The target is a NusG-like N-terminal domain-containing protein.

Target sequence: MEWMVIEGYSGSERRLLSYDVRGVARPVASRVCHIVFGRVRRGENGDAAERIERGFIHRPGVVWIGQSVLVLPPRDADELTGRLRSMGVRVVHEPVGISALSLRSFLRLR

Starting minibinder: SAVRALKRFARQTAKELRAVVDDEENFDANAKFEAGGLIFVALHRYEEVAPLDPEVKRQLKKLLKLARRTQKVFGKDDKGFKKLVRQIAEILEQ

Structure prediction before any mutation:
């Protein structure tokens, strides 16, 4: 499956987003992990092979900086914020000026 | 080659995973999320290469099973989580 780099997002606008799962119930923290990073599911049918359900970090232009911090396009930031806040998770995000070149340095391991 | 590049990435990722779970004083919810992120970046990279190399495909199957097990113990069993992450790192180091 293709890991979309920031070049797959043509807009210049970015948001720095931070969420905080400390103090939330374990099912909520687990669901946040699934939404942001993804989920491994048991396969169906006779093959039963595990498969990856993609999270936000696989979307075009979304860059996982580390820990609970992302840089991402405005529409994705709004969507993620809405989903996380609906579960009681604290989220903040603000516009950020960061070059595409600087962002690419985070794509290899983060 | 794609396989060679994957192995360099995998070795670096294993180092980072071990650093996260071996830092006992700082092992908290954020550390678990960091480990989760590193695991999923690795899964995606292996998935890209697996069609090209049977050994990578075999390793991906093992990684997926271990990753699913980390998700089951997330927030319940920190010692079990760390053990599973170390097993993932061992595979990445192969």
């Amino acid at each position: 499956m293709e890991w979309m780099v920031i070049e797959g997002y043509s807009g210049s606008e970015r948001r720095l987003l931070s969420y905080d799962v400390r103090g939330v119930a374990r099912p909520v923290a687990s669901r946040v992990c699934h939404i942001v990073f993804g989920r491994v599911r048991r396969g169906e049918n006779g093959d039963a092979a595990e498969r990856i359900e993609r999270g936000f970090i696989h979307r075009p232009g979304v860059v996982w900086i580390g820990q609970s911090v992302l840089v991402l396009p405005p529409r994705d930031a709004d969507e993620l914020t809405g989903r996380l806040r609906s579960m009681g998770v604290r989220v903040v995000h603000e516009p950020v000026g960061i070059s595409a070149l600087s962002l690419r340095s985070f794509l290899r391991l983060r | 080659s794609a396989v060679r590049a994957l192995k360099r990435f995998a070795r670096q990722t294993a180092k980072e995973l071990r650093a996260v779970v071996d830092d006992e004083e700082n092992f908290d919810a954020n550390a678990k999320f960091e480990a989760g992120g590193l695991i999923f970046v690795a899964l995606h990279r292996y998935e890209e290469v697996a069609p090209l190399d049977p050994e990578v495909k075999r390793q991906l199957k093992k990684l997926l099973k271990l990753a699913r097990r980390t998700q089951k113990v997330f927030g319940k069993d920190d010692k079990g989580f760390k053990k599973l992450v170390r097993q993932i790192a061992e595979i990445l180091e192969q």

Every structure and every effect on binding described here comes from computation rather than experiment.

Problem: Should we worry about changing the binder's glycine 75 to glutamine?

Solution: Yes, binding is predicted to be far worse. Gly75, in a loop, only grazes the target's Arg26. Glutamine rests against Arg26 and Ala29 and makes a backbone hydrogen bond to Arg26, but the binder shifts: its Phe33 and Phe74 lose Ala29, and its Lys76 stops packing against Arg26. There may be too little room here for so large a side chain.

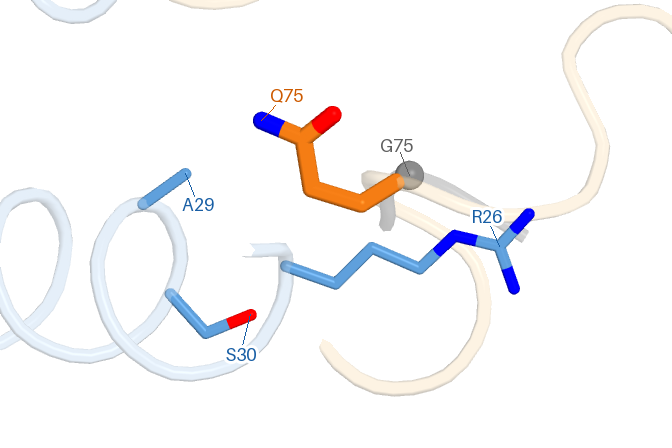
Glycine 75 to glutamine, with the old residue gray, the new one orange and target Arg26, Ala29 and Ser30 blue. Here and below, any dashes link polar atoms that lie close in one sampled model; the text goes by what most predictions agree on, which may be fewer bonds.

Problem: Changing glutamine 71 to leucine makes a better binder than the current lead, still the starting design. Agree or disagree?

Solution: Disagree; predicted binding is far worse. Gln71, in helix 3, hydrogen-bonds to the target's backbone at Gly38 and Val40 and lies against Arg39. Leucine's side chain cannot form such bonds, which may explain why this candidate cannot be placed reliably on the target.

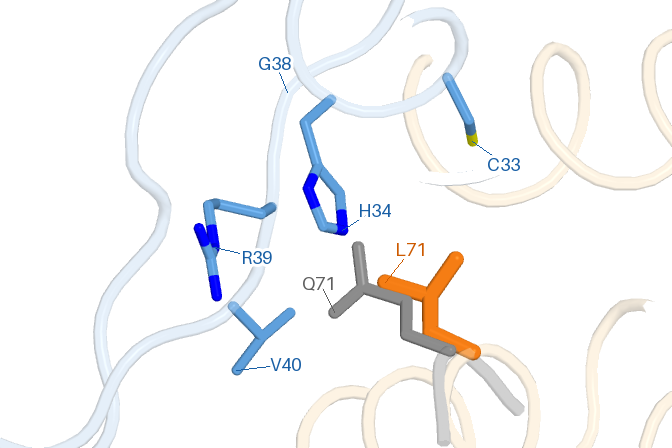
Glutamine 71 to leucine, with target Gly38, Arg39 and Val40.

Problem: How does arginine 68 to alanine rate as an edit?

Solution: Harmful, by prediction. Arg68, in helix 3, touches the target's Val40 and Arg42 and forms a salt bridge with Glu50. Alanine keeps only Val40. Arginine's reach and charge pairing apparently outweigh any repulsion from Arg42.

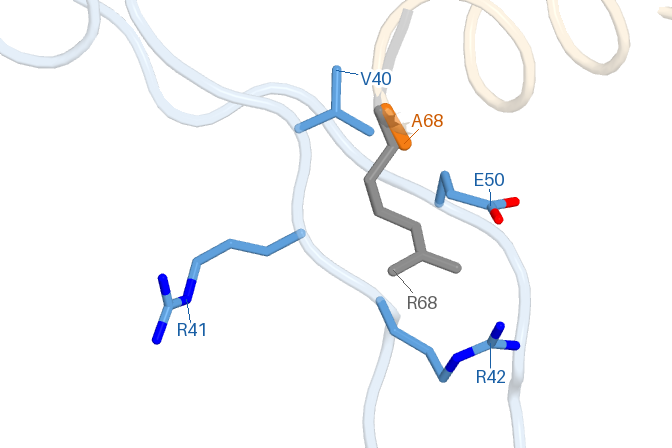
Arginine 68 to alanine, with target Val40, Arg42 and Glu50.

Problem: Should we worry about changing glutamate 34 to asparagine?

Solution: No, it is expected to enhance binding. Glu34, in helix 2, leans on the target's Trp64 and hydrogen-bonds to the backbone of Gln67. Asparagine both hydrogen-bonds to Gln67 and packs against it, suggesting that a shorter, neutral amide fits better. This candidate becomes the current lead.

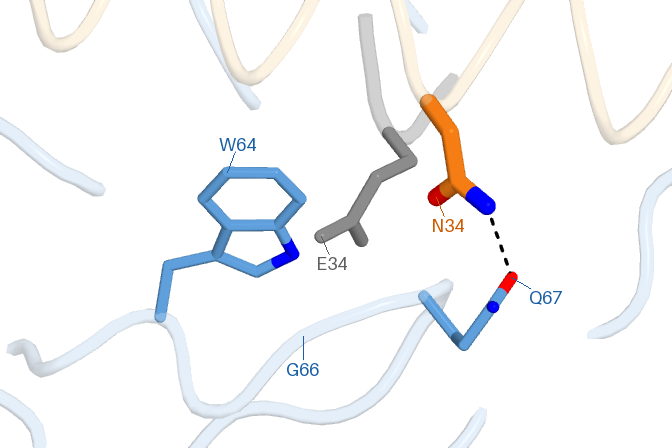
Glutamate 34 to asparagine, with target Trp64 and Gln67.

Problem: Changing phenylalanine 74 to tyrosine improves on the current lead. Agree or disagree?

Solution: Disagree; predicted binding is about equal. Either ring at this loop position covers the target's Ala29 and Ser30, so the hydroxyl seems to add little. The binder's Gln71 also stops packing against target Arg39. Phe74 stays.

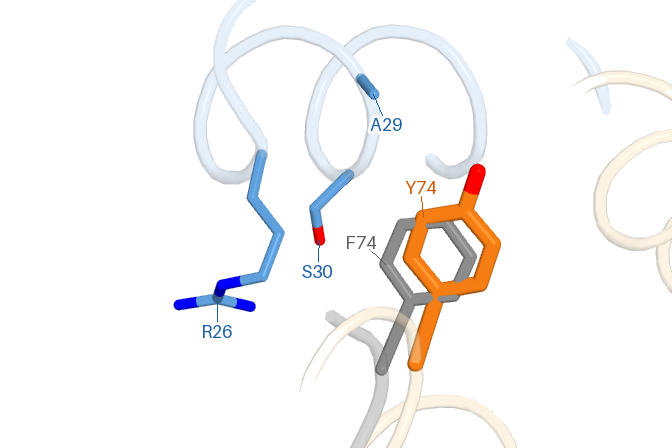
Phenylalanine 74 to tyrosine, with target Ala29 and Ser30.

Problem: How does glutamine 71 to serine rate?

Solution: Harmful to predicted binding. Serine gives up glutamine's packing against the target's Arg39 and Val40 and its bond to the Val40 backbone, and merely brushes Arg26. Although polar, it is probably too short to span the gap. A new contact between binder Asn30 and target Arg22 does not compensate.

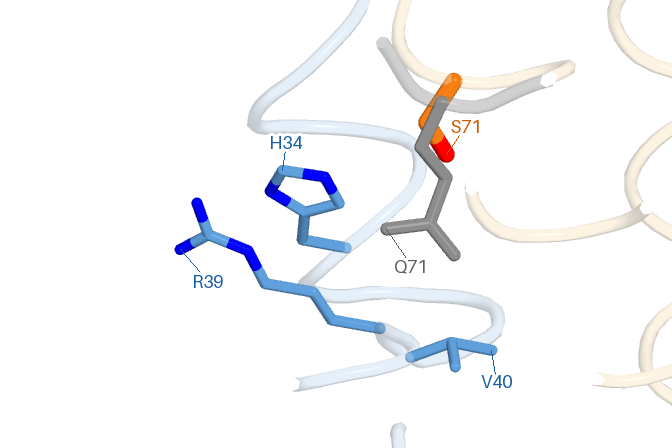
Glutamine 71 to serine, with target His34, Arg39 and Val40.

Problem: Is changing alanine 5 to glutamine cause for concern?

Solution: No, it is predicted to leave binding alone. Ala5, in helix 1, hardly reaches the target's Arg110, and glutamine finds no lasting partner. The position looks peripheral, and the current lead keeps alanine.

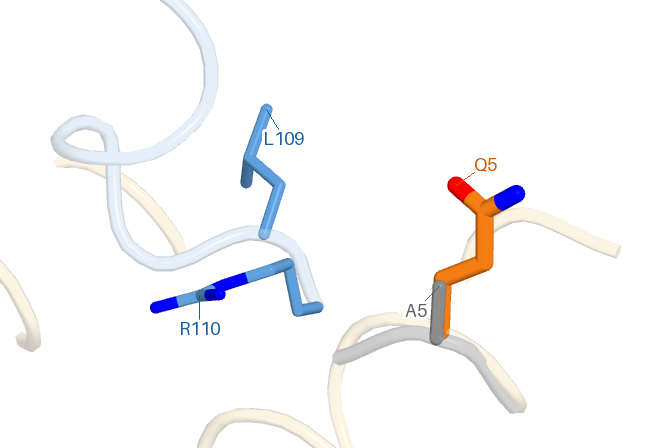
Alanine 5 to glutamine, with target Leu109 and Arg110.

Problem: Changing phenylalanine 40 to leucine gives a better binder. Agree or disagree?

Solution: Disagree; it is modelled to bind worse. Phe40, in helix 2, lies along the target's Phe37, Gly38, Arg39 and Val40. Leucine remains hydrophobic but loses Val40, perhaps for lack of reach. New contacts from binder His44 to target Arg54 and binder Glu47 to target Ile52 do not rescue it.

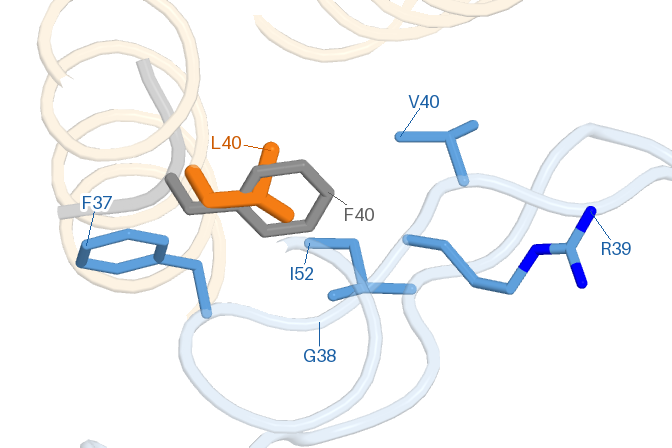
Phenylalanine 40 to leucine, with target Phe37 through Val40.

Problem: How does leucine 43 to phenylalanine rate?

Solution: Very harmful, by prediction. Leu43, in helix 2, sits against the target's Ile52. Phenylalanine keeps that contact and adds Val40, while binder Glu47 also reaches Ile52. These gains do not explain the drop, though the ring may be too bulky.

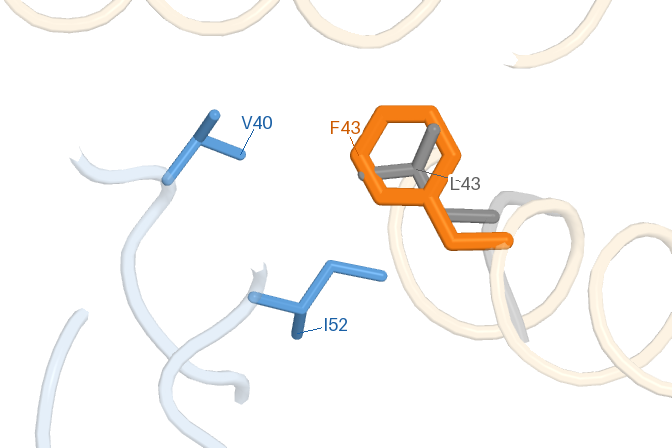
Leucine 43 to phenylalanine, with target Val40 and Ile52.

Problem: Should we worry about changing glycine 36 to methionine?

Solution: Yes, predicted binding falls sharply. Gly36, in helix 2, just skims the target's Phe37. With methionine there is no trustworthy bound arrangement to inspect, so crowding in the current lead is only a guess at the cause.

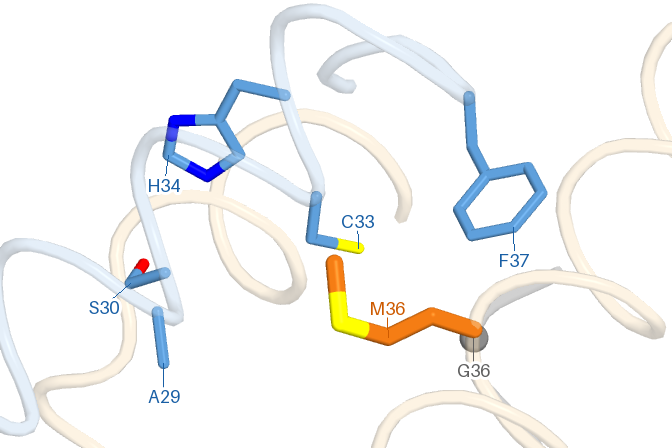
Glycine 36 to methionine, laid onto the earlier design's pose, with target Cys33, His34 and Phe37.

Problem: Changing phenylalanine 40 to methionine gives a better binder. Agree or disagree?

Solution: Agree, it is predicted to bind better. Methionine covers the target from Phe37 through Val40, including the contact leucine missed, and its long, flexible chain may follow this surface more comfortably than a ring. Elsewhere, binder Glu47 gains target Ile52. The binder also loses Phe9's contact with Arg108, His44's hydrogen bond to His58 and Arg68's salt bridge to Glu50. Met40 joins Asn34 in the current lead.

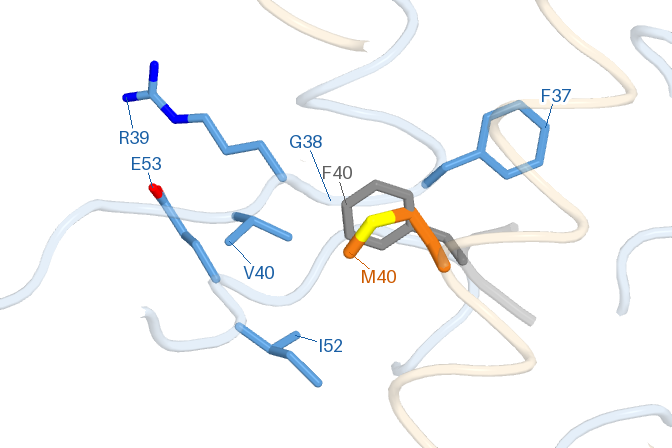
Phenylalanine 40 to methionine, with target Phe37 through Val40 and Ile52.

Problem: How does glutamine 71 to glutamate rate?

Solution: Harmful to computed binding. Glutamate hydrogen-bonds to the target's His34 and still touches Arg39, but loses Val40 and its backbone bond. Binder Phe74 also loses target Ala29, though binder Arg68 regains its salt bridge. Glutamine's amide can donate a hydrogen bond to a backbone carbonyl and a carboxylate cannot, which is probably the important difference.

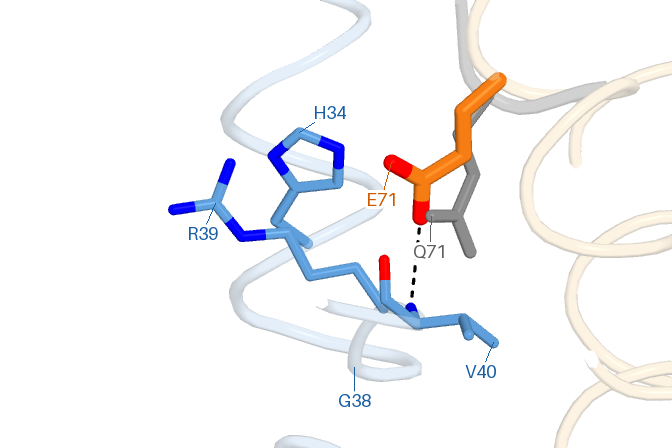
Glutamine 71 to glutamate, with target His34, Arg39 and Val40.

Problem: Is changing phenylalanine 74 to aspartate cause for concern?

Solution: Yes, binding is predicted to worsen. The ring covers the target's Ala29 and Ser30, whereas aspartate holds no stable contact. Binder Phe33 loses Ala29 too, although binder Arg68 again pairs with target Glu50. Since tyrosine is tolerated, this patch seems to prefer a broad ring to a small charged group.

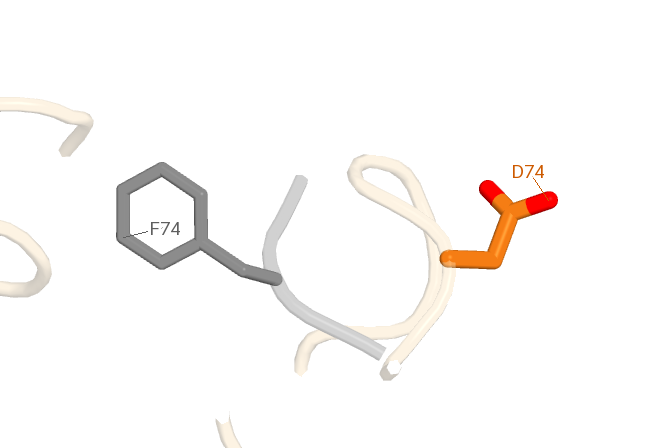
Phenylalanine 74 to aspartate, with the old binder laid onto the new pose and no target residue near enough to draw.

Problem: Changing phenylalanine 33 to valine improves on the current lead. Agree or disagree?

Solution: Agree, modelled binding improves. Phe33, in helix 2, touches the target's Tyr19, Val21, Ala29, Val32 and Cys33. Valine keeps Tyr19 and Cys33 and picks up Phe37. Nearby, binder Asp28 meets target Arg22, binder Ala29 meets target Val21, and binder Asn30 hydrogen-bonds to target Asp20. The smaller side chain plausibly lets this end of the helix settle closer. Val33 is carried forward.

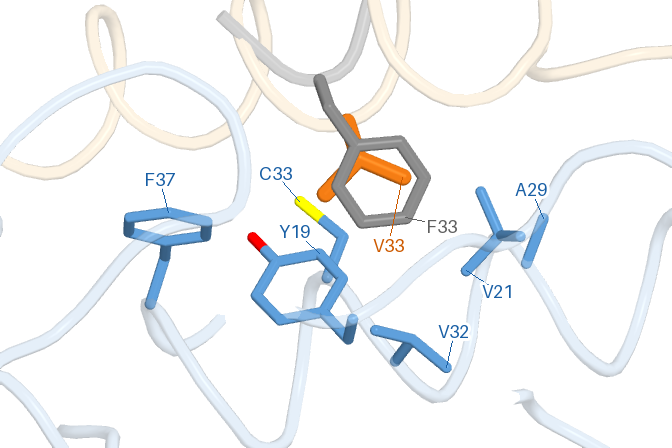
Phenylalanine 33 to valine, with target Tyr19, Val21, Cys33 and Phe37.

Problem: How does glycine 36 to leucine rate?

Solution: Neutral, by prediction. Leucine packs against the target's Cys33, which glycine only grazes. In exchange, the binder loses Val33's contact with Tyr19, Asn34's hydrogen bond to Gln67 and His44's packing against Arg54. The edits at binder positions 33 and 40 may have opened space that methionine lacked, but side chain and surroundings both differ, so the cause is uncertain. Gly36 stays.

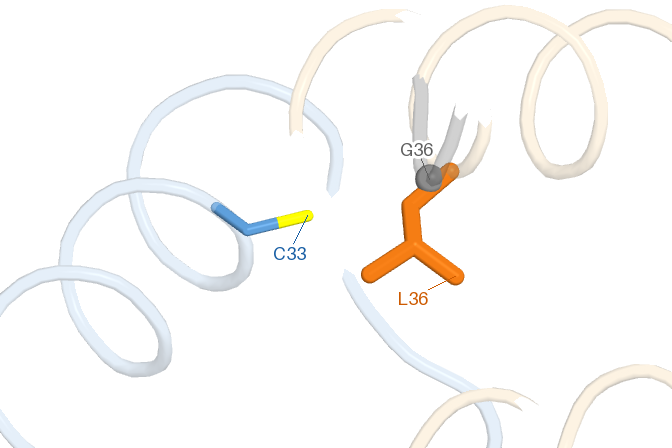
Glycine 36 to leucine, with target Cys33.

Problem: Should we worry about changing alanine 67 to isoleucine?

Solution: No, predicted binding is about the same. From helix 3, isoleucine rests on the target's Val40, which alanine scarcely reaches. Other contacts reshuffle: binder Val33 gains target Ala29, for example, while binder Asn34 loses its hydrogen bond to target Gln67. Gains and losses may cancel, and Ala67 stays.

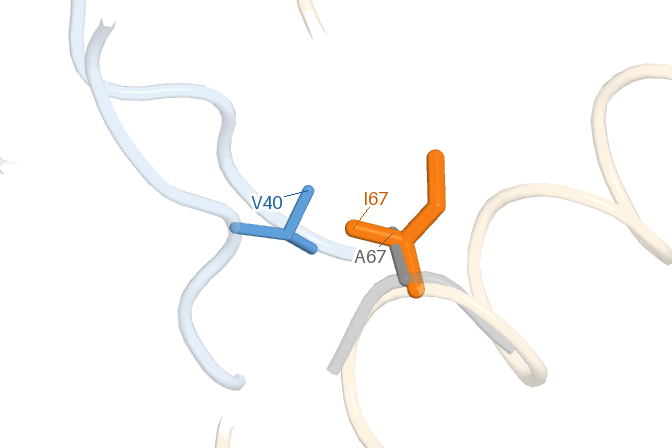
Alanine 67 to isoleucine, with target Val40.

Problem: Changing asparagine 30 to arginine gives a better binder. Agree or disagree?

Solution: Disagree; the prediction is about equal. Asn30, in helix 2, hydrogen-bonds to the target's Asp20 and the backbone of Val21. Arginine trades those bonds for packing against Val21 and the similarly charged Arg22, while the binder's Asp28 and Ala29 lose their contacts. The trade appears even, and the edit is not kept.

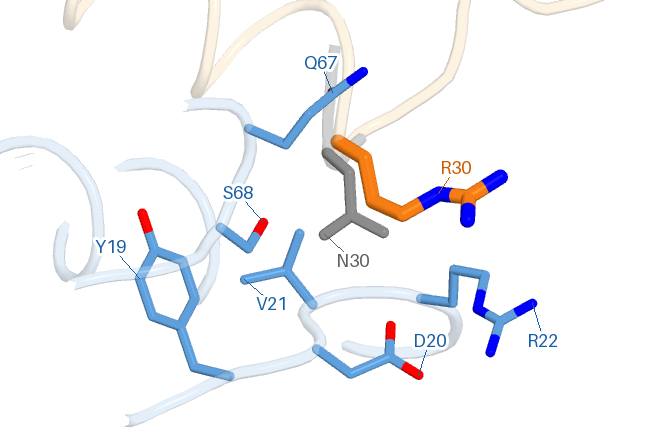
Asparagine 30 to arginine, with target Asp20, Val21 and Arg22.

Problem: How does asparagine 30 to aspartate rate?

Solution: Neutral for predicted binding. Aspartate keeps the bond to the target's Val21 backbone and forms a salt bridge with Arg22, but replaces the hydrogen bond to Asp20 with a close approach of negative charges. With both charges present on the target, either charge on the binder probably meets attraction and repulsion together. Asn30 stays.

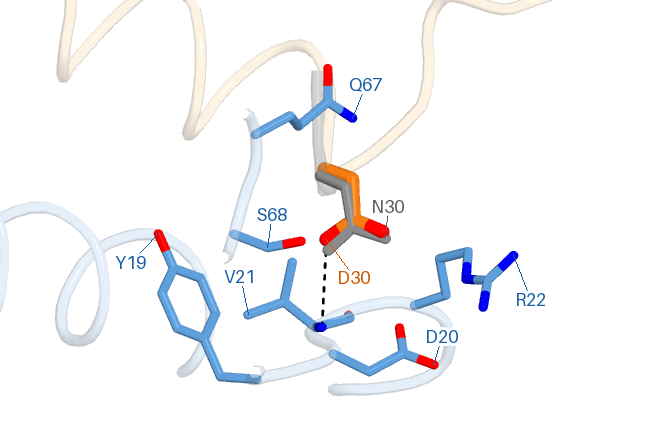
Asparagine 30 to aspartate, with target Asp20, Val21 and Arg22.

The best candidate overall combines glutamate 34 to asparagine, phenylalanine 40 to methionine and phenylalanine 33 to valine. It is predicted to bind far better than the start, with a confidently modelled interface.

Final sequence: SAVRALKRFARQTAKELRAVVDDEENFDANAKVNAGGLIMVALHRYEEVAPLDPEVKRQLKKLLKLARRTQKVFGKDDKGFKKLVRQIAEILEQ

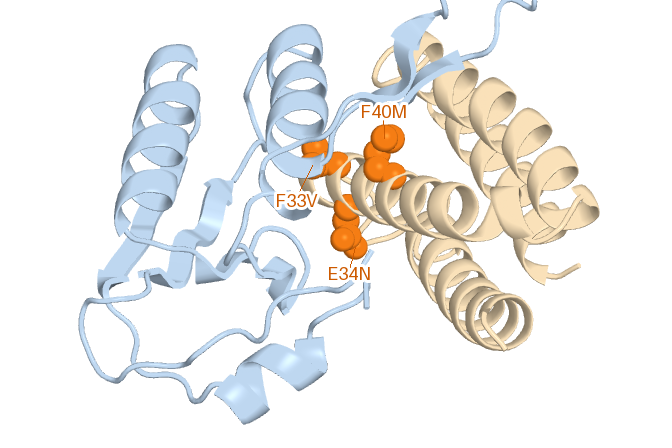
The final complex, with the target pale blue, the binder pale orange and side chains that differ from the start as orange spheres.

The predictions favor a binder whose helix 2 carries moderately sized hydrophobic side chains: valine at 33 against the target's Tyr19, Cys33 and Phe37, methionine at 40 along Phe37 through Val40, and leucine at 43 on Ile52. The binder's Leu38 and Val41 also cover target Trp64, and its His44 and Leu64 meet target Ile52, though no edit tests them.

Around that core, they favor asparagine at 34 for the target's Gln67, arginine at 68 beside Val40, an aromatic ring at 74 over Ala29 and Ser30, and especially glutamine at 71, which appears to have both the length and the hydrogen-bond donor to engage the target's backbone. Binder positions 5, 30 and 67 tolerate the edits tried.

They disfavor glutamine in place of the binder's Gly75, phenylalanine at 43, leucine at 40, alanine at 68, aspartate at 74, and leucine, serine or glutamate at 71. Bulk at 36 is at best neutral. Added contacts alone are a poor guide on this target, where predicted binding seems to depend on how well each side chain lets its neighbors fit.